The target is GlcG, a glc operon protein from Pseudomonadota. The site considered here spans helices, strands and loops, and mixes nonpolar side chains with charged ones.

Target sequence: MRFARLAALGGGIAALTAGIAFAQVPQYGPNVTIEQARKMVAAGVVEAKKNNWPVAIAVVDTAGQLVAFERLDQTQTASTMIAQDKAVSAAMLRRPTKVIQDALAAGGAGVRFLGLRYASPVEGGIPITVDGKIVGGIGVSGVTSEQDGMVAAAGLAGLK

The starting design is an 80-residue helical minibinder: MEELSFEERLRRYQKAYREADTLEEFLERVKGIPIKPEDIYWVYAWASAFLVIEGIDPESRASRSRKVLRALRKAAEEGR

Co-folded model of the target and the binder:
């Protein structure tokens, strides 16, 4: 009797059809426009200035290419590139950088993010979405990672 | 049958974000969407924007943001 046809099809597929989708990220849409990018940078700058937080703010498109950028006076010089790295990570890995930060803090398999070329493991990078699709990323650096994240969130609010 | 795709859930969260004026209203609007683990940090990011919009001071924002994140994680575990 042939046994090969029954062995694999039964229980695993029926029980776990939703499980194949558990690692989902949004699909890419059209790139963020310069007008949208400028609104977000401006909103982030307003928030940063209110709190006296010297930061750099970057908006990149879906391919991680810089669209808009502003660095406030007195910002640590590394933050020019770190803000861009956070924006690139958010856009190209299609998840907030805080996801990566928390995965590393938990240890285990999450440590593998350190080996990824575009991964920034520090809060302050958030994907920009329109109609459920990623159109770019915003990244902020210059103060604590929580404060960078607050400025990035203010940038998102600029498109509201 | 009505299991929403990730893209459709994200679209609905973004609509809630666009239409709400406060964190409380935003969270109320997203209650009807079954949150999945992959959604948590997206909803968290938009919730954090409302703390900025409402003018909550930075120290209070940090505490409230962490509370929001914990609540979203719990909801995702319970809702599966």
């Amino acid at each position: 009797m042939r046994f090969a046809r029954l062995a694999a099809l039964g229980g695993g597929i029926a029980a776990l059809t939703a499980g194949i989708a558990f690692a989902q990220v949004p699909q890419y849409g059209p790139n963020v426009t310069i007008e949208q990018a400028r609104k977000m940078v401006a909103a982030g700058v307003v928030e940063a200035k209110k709190n006296n937080w010297p930061v750099a703010i970057a908006v990149v498109d879906t391919a991680g290419q810089l669209v808009a950028f502003e660095r406030l006076d007195q910002t640590q010089t590394a933050s020019t590139m770190i803000a861009q790295d956070k924006a690139v990570s958010a856009a190209m890995l299609r998840r907030p950088t805080k996801v990566i930060q928390d995965a590393l803090a938990a240890g285990g398999a999450g440590v593998r993010f350190l080996g990824l070329r575009y991964a920034s493991p520090v809060e302050g990078g958030i994907p920009i979405t329109v109609d459920g699709k990623i159109v770019g990323g915003i990244g902020v650096s210059g103060v604590t990672s929580e404060q960078d994240g607050m400025v990035a969130a203010a940038g998102l609010a600029g498109l509201k | 049958m009505e299991e929403l795709s990730f893209e459709e859930r994200l679209r609905r969260y973004q609509k809630a974000y666009r239409e709400a004026d406060t964190l409380e209203e935003f969270l109320e609007r997203v209650k009807g969407i079954p949150i999945k683990p992959e959604d948590i940090y997206w909803v968290y990011a938009w919730a954090s924007a409302f703390l900025v919009i409402e003018g909550i001071d930075p120290e209070s924002r940090a505490s409230r943001s962490r509370k929001v994140l914990r609540a979203l994680r719990k909801a995702a575990e319970e809702g599966r």

Every structure and binding change below comes from a computer model, and none has been measured. Each design makes one substitution in the template, meaning the best binder so far.

## Design 1: I53M

The starting template has no reliably placed position on the target, so Ile53, in its third helix, has no contacts to assign. Is I53M likely to strengthen binding?

Prediction: No, it probably weakens it. The binder still cannot be placed with the more flexible methionine, so contacts offer no explanation.

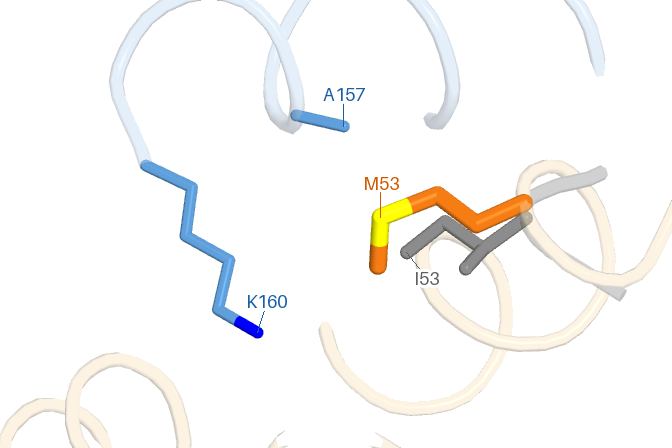
I53M near target Ala157 and Lys160, with the old side chain gray, the new one orange and target residues blue. The close-ups each come from a single predicted structure, whose polar contacts are dashed; the text follows the consensus of the predictions, so the two can differ.

## Design 2: E38A

E38A trims an acidic side chain, also without assignable contacts, from binder helix 3. Is this variant worse at binding than the template?

Prediction: No, it is about equivalent. Ala38 rests against target Ile20 and Gln24, but apparently a methyl group there adds too little. The template stays.

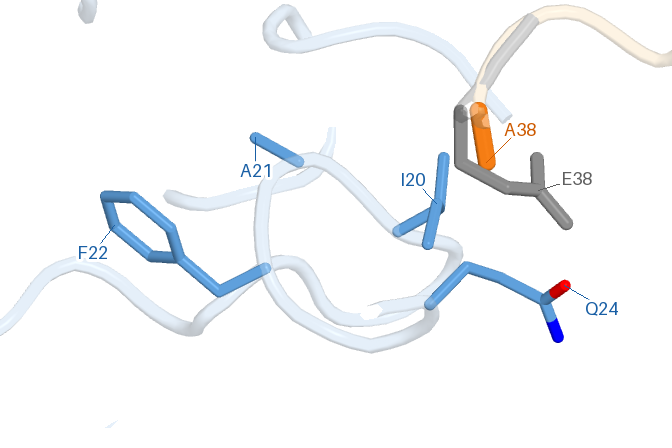
E38A near target Ile20, Ala21, Phe22 and Gln24.

## Design 3: E7D

Glu7 sits in helix 1 of the still unplaced template, and E7D shortens it while keeping its charge. Would this swap improve our binder?

Prediction: No, it's a lateral change. Asp7 finds no consistent partner on the target, and the substitution is set aside.

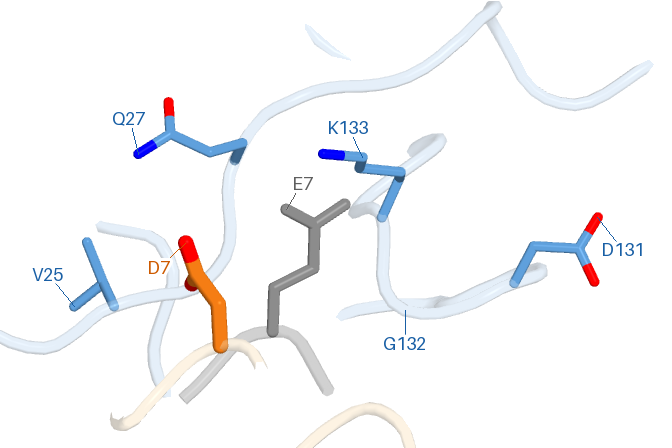
E7D near target Asp131, Gly132 and Lys133.

## Design 4: W42F

W42F puts a single aromatic ring in place of tryptophan's double ring in binder helix 3, where contacts are likewise undefined. Is it likely to strengthen binding?

Prediction: Yes, likely by a large margin. The binder now has a well-defined placement, with Phe42 against target Pro26, Pro96, Pro127 and Thr129. Prolines pack well on aromatic rings, and the smaller ring plausibly fits this patch better. W42F becomes the template.

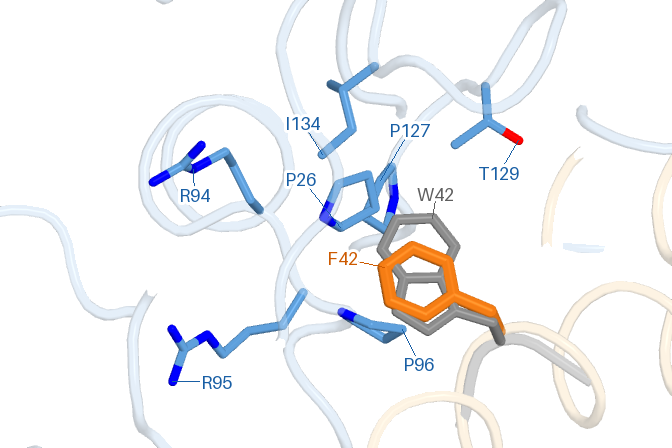
W42F among target Pro26, Pro96, Pro127 and Thr129.

## Design 5: F50Y

Phe50, in binder helix 3, leans on target Lys160. F50Y adds a hydroxyl to its ring. Does this variant bind worse than the template?

Prediction: Yes, it is worse. Tyr50 keeps the packing and hydrogen-bonds to Lys160, but binder Arg18 loses its backbone hydrogen bond to that residue, and binder Arg11 leaves target Asp131. The new bond may come at the expense of these contacts.

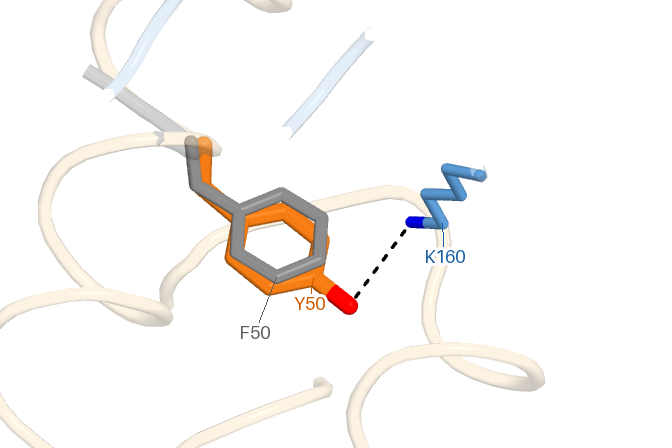
F50Y beside target Lys160.

## Design 6: A45T

Ala45, in binder helix 3, touches target Ile126. A45T installs a larger, branched side chain. Would adopting it improve our binder?

Prediction: Yes, an improvement. Thr45 reaches target Pro96 as well as Ile126, probably filling spare room. Binder Gln14 gains hydrogen bonds to target Thr129 and the Gly132 backbone, although binder Glu7 and Leu10 lose some packing. The template is now W42F+A45T.

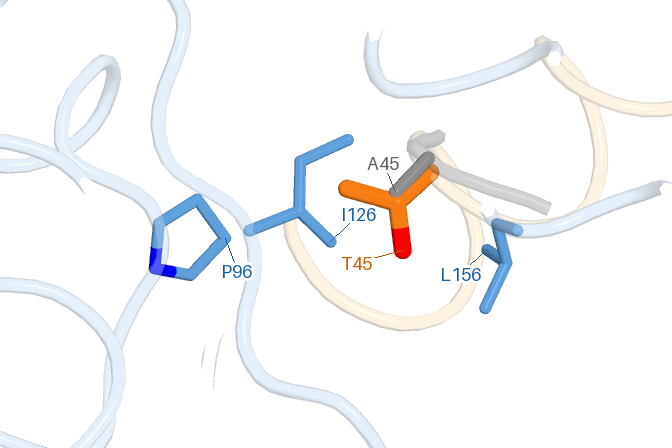
A45T near target Pro96, Ile126 and Leu156.

## Design 7: V52T

Val52, in binder helix 3, covers target Ala153 and Ala154. V52T exchanges one methyl for a hydroxyl. Is it likely to strengthen binding?

Prediction: No, it probably weakens it. Thr52 retains only the Ala154 contact. Since the shape hardly changes, the likely cost is putting a polar group against a nonpolar surface.

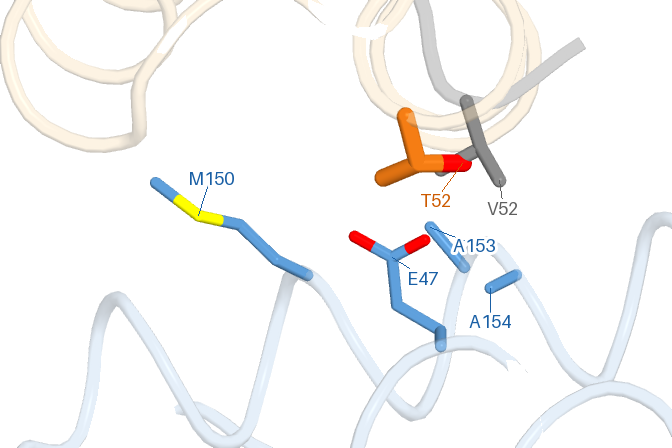
V52T near target Met150, Ala153 and Ala154.

## Design 8: R18E

Arg18, in binder helix 1, makes a backbone hydrogen bond to target Lys160. R18E reverses its charge. Is this variant a worse binder than the template?

Prediction: No, it is about equivalent, and is not kept. Glu18 makes the same bond, which presumably needs no particular side chain. Elsewhere, binder Leu10 meets target Gly132 while binder Ala49 leaves target Ala157.

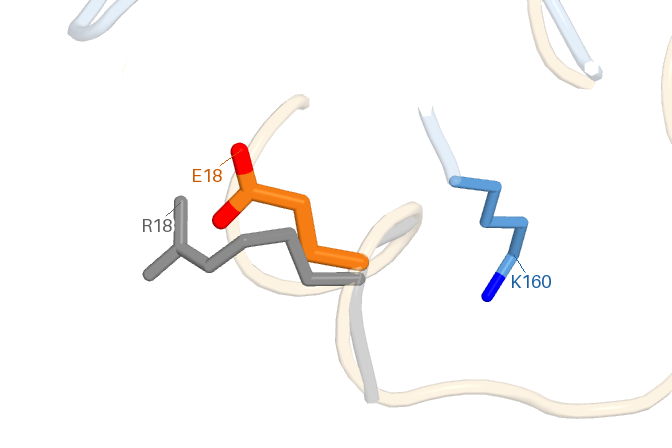
R18E beside target Lys160.

## Design 9: Q14S

Gln14, in binder helix 1, hydrogen-bonds to the target backbone at Thr129, Asp131 and Gly132 and to the Thr129 side chain, and touches Val130. Would shortening it with Q14S improve our binder?

Prediction: No, it's a lateral change, so Gln14 stays. Ser14 bonds to and touches only Asp131, and binder Thr45 loses target Pro96. A new salt bridge from binder Arg18 to Asp131 may compensate.

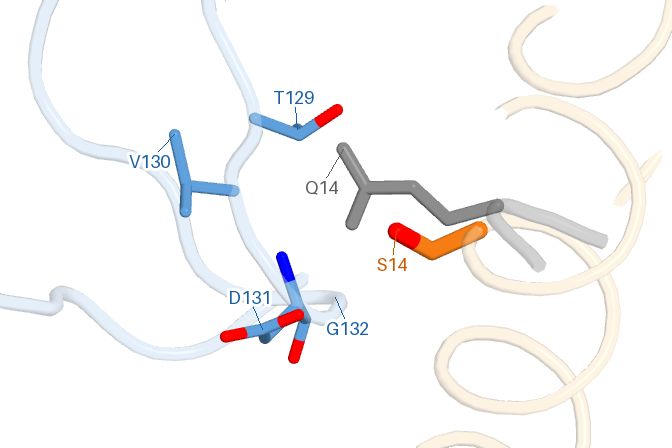
Q14S near target Thr129, Val130, Asp131 and Gly132.

## Design 10: L69E

Leu69, in binder helix 4, just grazes target Lys98 and Asp102. Is the acidic substitution L69E likely to strengthen binding?

Prediction: No, it probably weakens it greatly. Glu69 forms a salt bridge with Lys98 but also sits close to the negative Asp102, and repulsion may outweigh attraction. Binder Thr45 and Val52 also lose target Pro96 and Ala153, respectively.

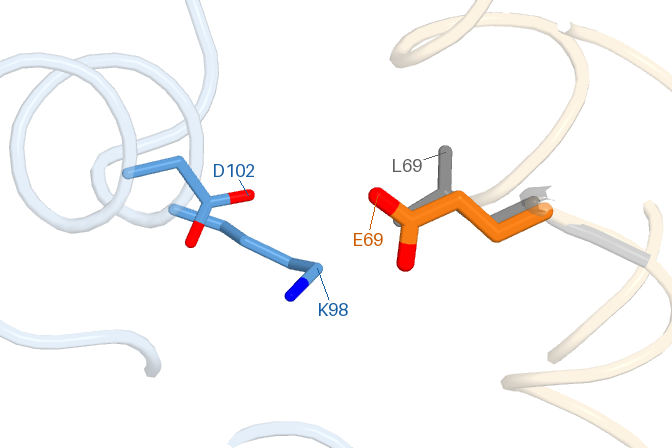
L69E beside target Lys98 and Asp102.

## Design 11: L10R

Leu10, in binder helix 1, lies against target Pro26. L10R makes it longer and positively charged. Is this variant worse at binding than the template?

Prediction: Yes, far worse. The binder can no longer be placed reliably. A charged group is probably a poor replacement for a nonpolar contact with proline.

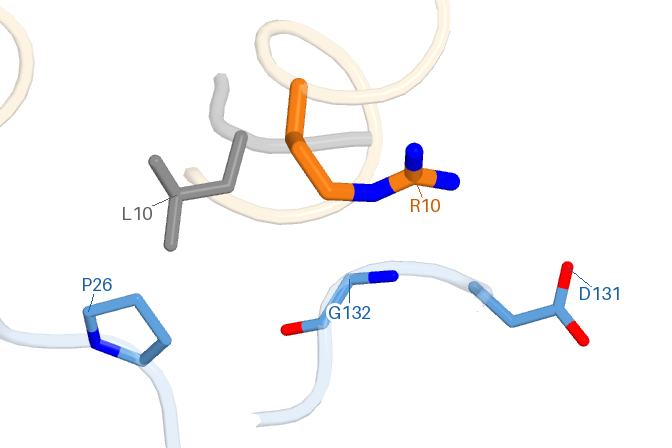
L10R near target Pro26, Asp131 and Gly132.

## Design 12: R73N

Arg73, in binder helix 4, forms a salt bridge with target Asp102. Would switching to R73N improve our binder?

Prediction: No, a setback. Short, neutral Asn73 makes no lasting contact with the target, so the lost charge pair is the likely cause.

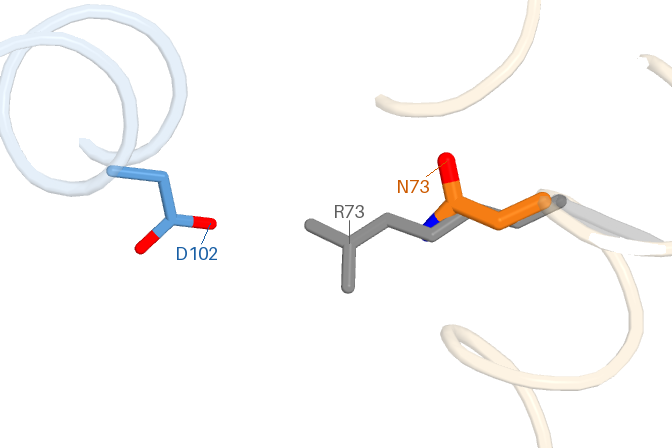
R73N near target Asp102.

## Design 13: F42D

In this template, binder Phe42 contacts target Pro26, Pro96 and Pro127. F42D replaces its ring with a small acid. Is that likely to strengthen binding?

Prediction: No, it probably weakens it severely. No dependable placement remains. Aspartate presumably cannot fill the proline patch, and burying its charge would be costly.

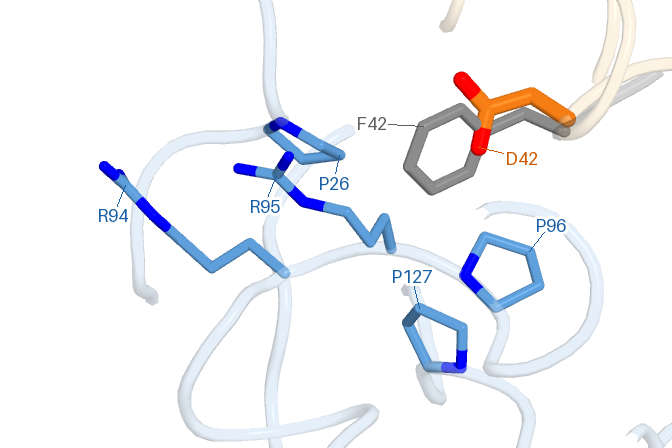
F42D among target Pro26, Pro96 and Pro127.

## Design 14: F50L

Binder Phe50 still leans on target Lys160. F50L makes it smaller and aliphatic. Does this variant bind worse than the template?

Prediction: No, it is far better. Leu50 keeps the Lys160 contact, while binder Pro37, Tyr41 and Phe42 pick up target Leu16, Ile20 and Thr129, respectively. Some packing disappears, including binder Phe42 on target Pro96. Given the result with bulkier tyrosine, a smaller residue may let helix 3 settle more favorably. The template becomes W42F+A45T+F50L.

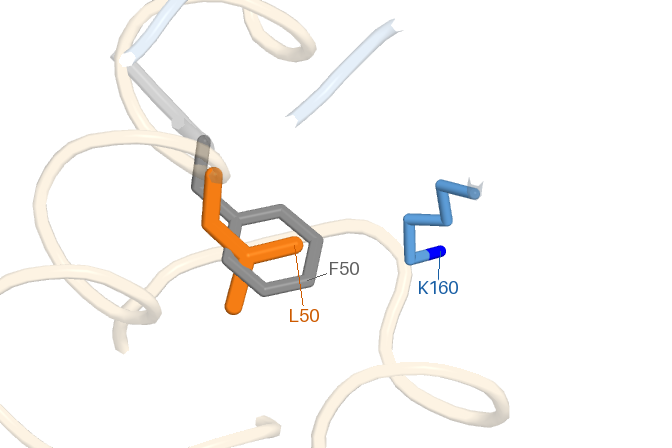
F50L beside target Lys160.

## Design 15: Y17F

Tyr17, in binder helix 1, touches target Lys160 and makes a backbone hydrogen bond to it. Would removing its hydroxyl with Y17F improve our binder?

Prediction: No, a large setback. Phe17 keeps both interactions, so its own contacts do not explain this. Binder Glu7 and Arg11 gain contacts, but binder Gln14 loses bonds to the target's Asp131 and Gly132 backbone, and binder Ala49 leaves target Ala157. Those losses may contribute.

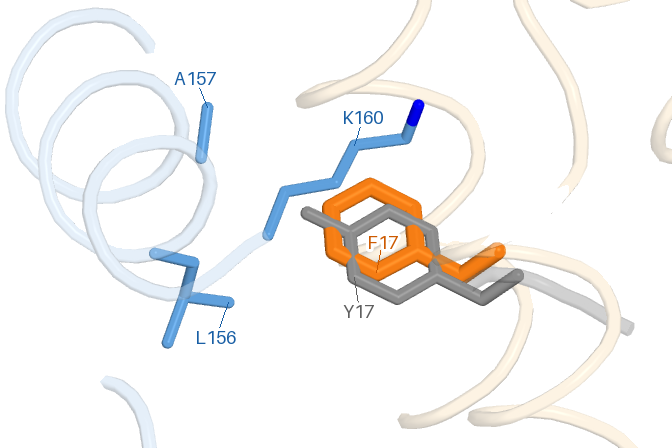
Y17F near target Leu156, Ala157 and Lys160.

## Design 16: E38N

Binder Glu38 now rests on target Gln24. E38N substitutes a shorter, neutral amide. Is it likely to strengthen binding?

Prediction: No, it probably weakens it greatly. Asn38 touches target Ile20 and Gln24 and hydrogen-bonds to Gln24 and the Ala21 backbone. However, the binder shifts, and its Arg18, Pro37 and Tyr41 lose contacts with target Lys160, Leu16 and Ile20, respectively. Alanine was neutral here, albeit in the starting design, so the shift seems a likelier cause than lost charge.

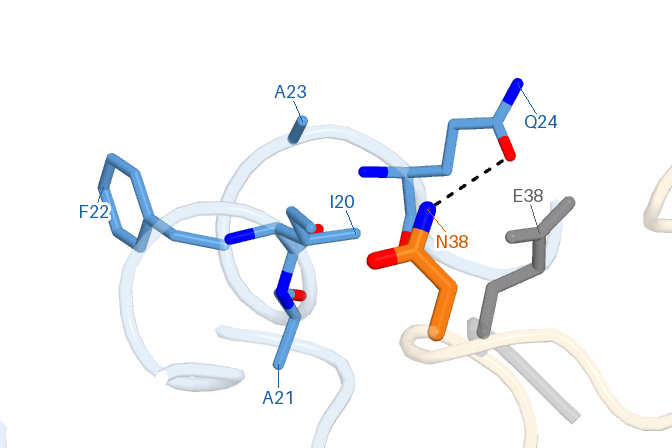
E38N near target Ile20, Ala21 and Gln24.

## Design 17: E77M

Glu77, in binder helix 4, only brushes target Gly12, Ile13 and Leu16. Is the more nonpolar E77M variant a worse binder than the template?

Prediction: No, it is about equivalent, and the template stays. Met77 settles against Gly12 and Leu16, and binder Gln14 adds packing on target Thr129, but binder Glu38 leaves target Gln24. These changes may cancel.

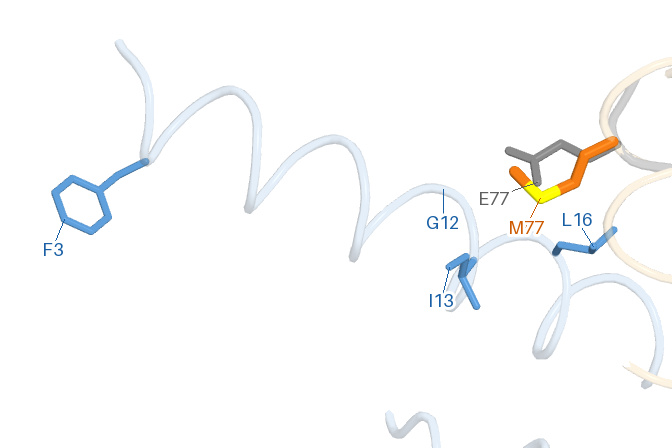
E77M near target Gly12, Ile13 and Leu16.

## What GlcG wants from a binder

The best design overall is W42F+A45T+F50L, predicted to bind far better than the start, with a confidently modelled interface.

Final sequence: MEELSFEERLRRYQKAYREADTLEEFLERVKGIPIKPEDIYFVYTWASALLVIEGIDPESRASRSRKVLRALRKAAEEGR

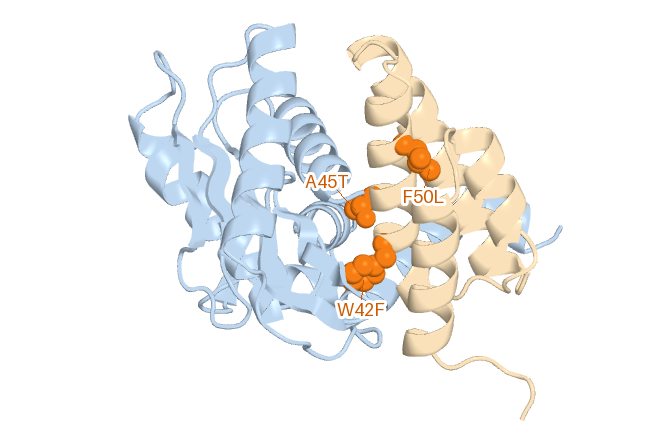
The final complex, with the target pale blue, the binder pale orange and the W42F+A45T+F50L side chains as orange spheres.

The predictions favor a closely fitted, mostly nonpolar face on binder helix 3. That means phenylalanine at 42 for the target's prolines, threonine at 45 against Pro96 and Ile126, leucine rather than an aromatic at 50 beside Lys160, valine at 52 on Ala154, and isoleucine at 53. Binder Tyr41 extends this face, packing broadly and hydrogen-bonding to target Asp102.

On the binder's other helices, they favor keeping nonpolar Leu10 against target Pro26, Tyr17 with its hydroxyl, and positive Arg73 opposite target Asp102. Binder positions 14, 18 and 77 tolerate the substitutions tried, without predicted gain.

The predictions argue against charge at binder position 10 or 42, a hydroxyl at 52, an acid at 69 near target Asp102, and asparagine at 38. A new hydrogen bond or salt bridge is no guarantee of better modelled binding, especially when contacts elsewhere are lost along with it.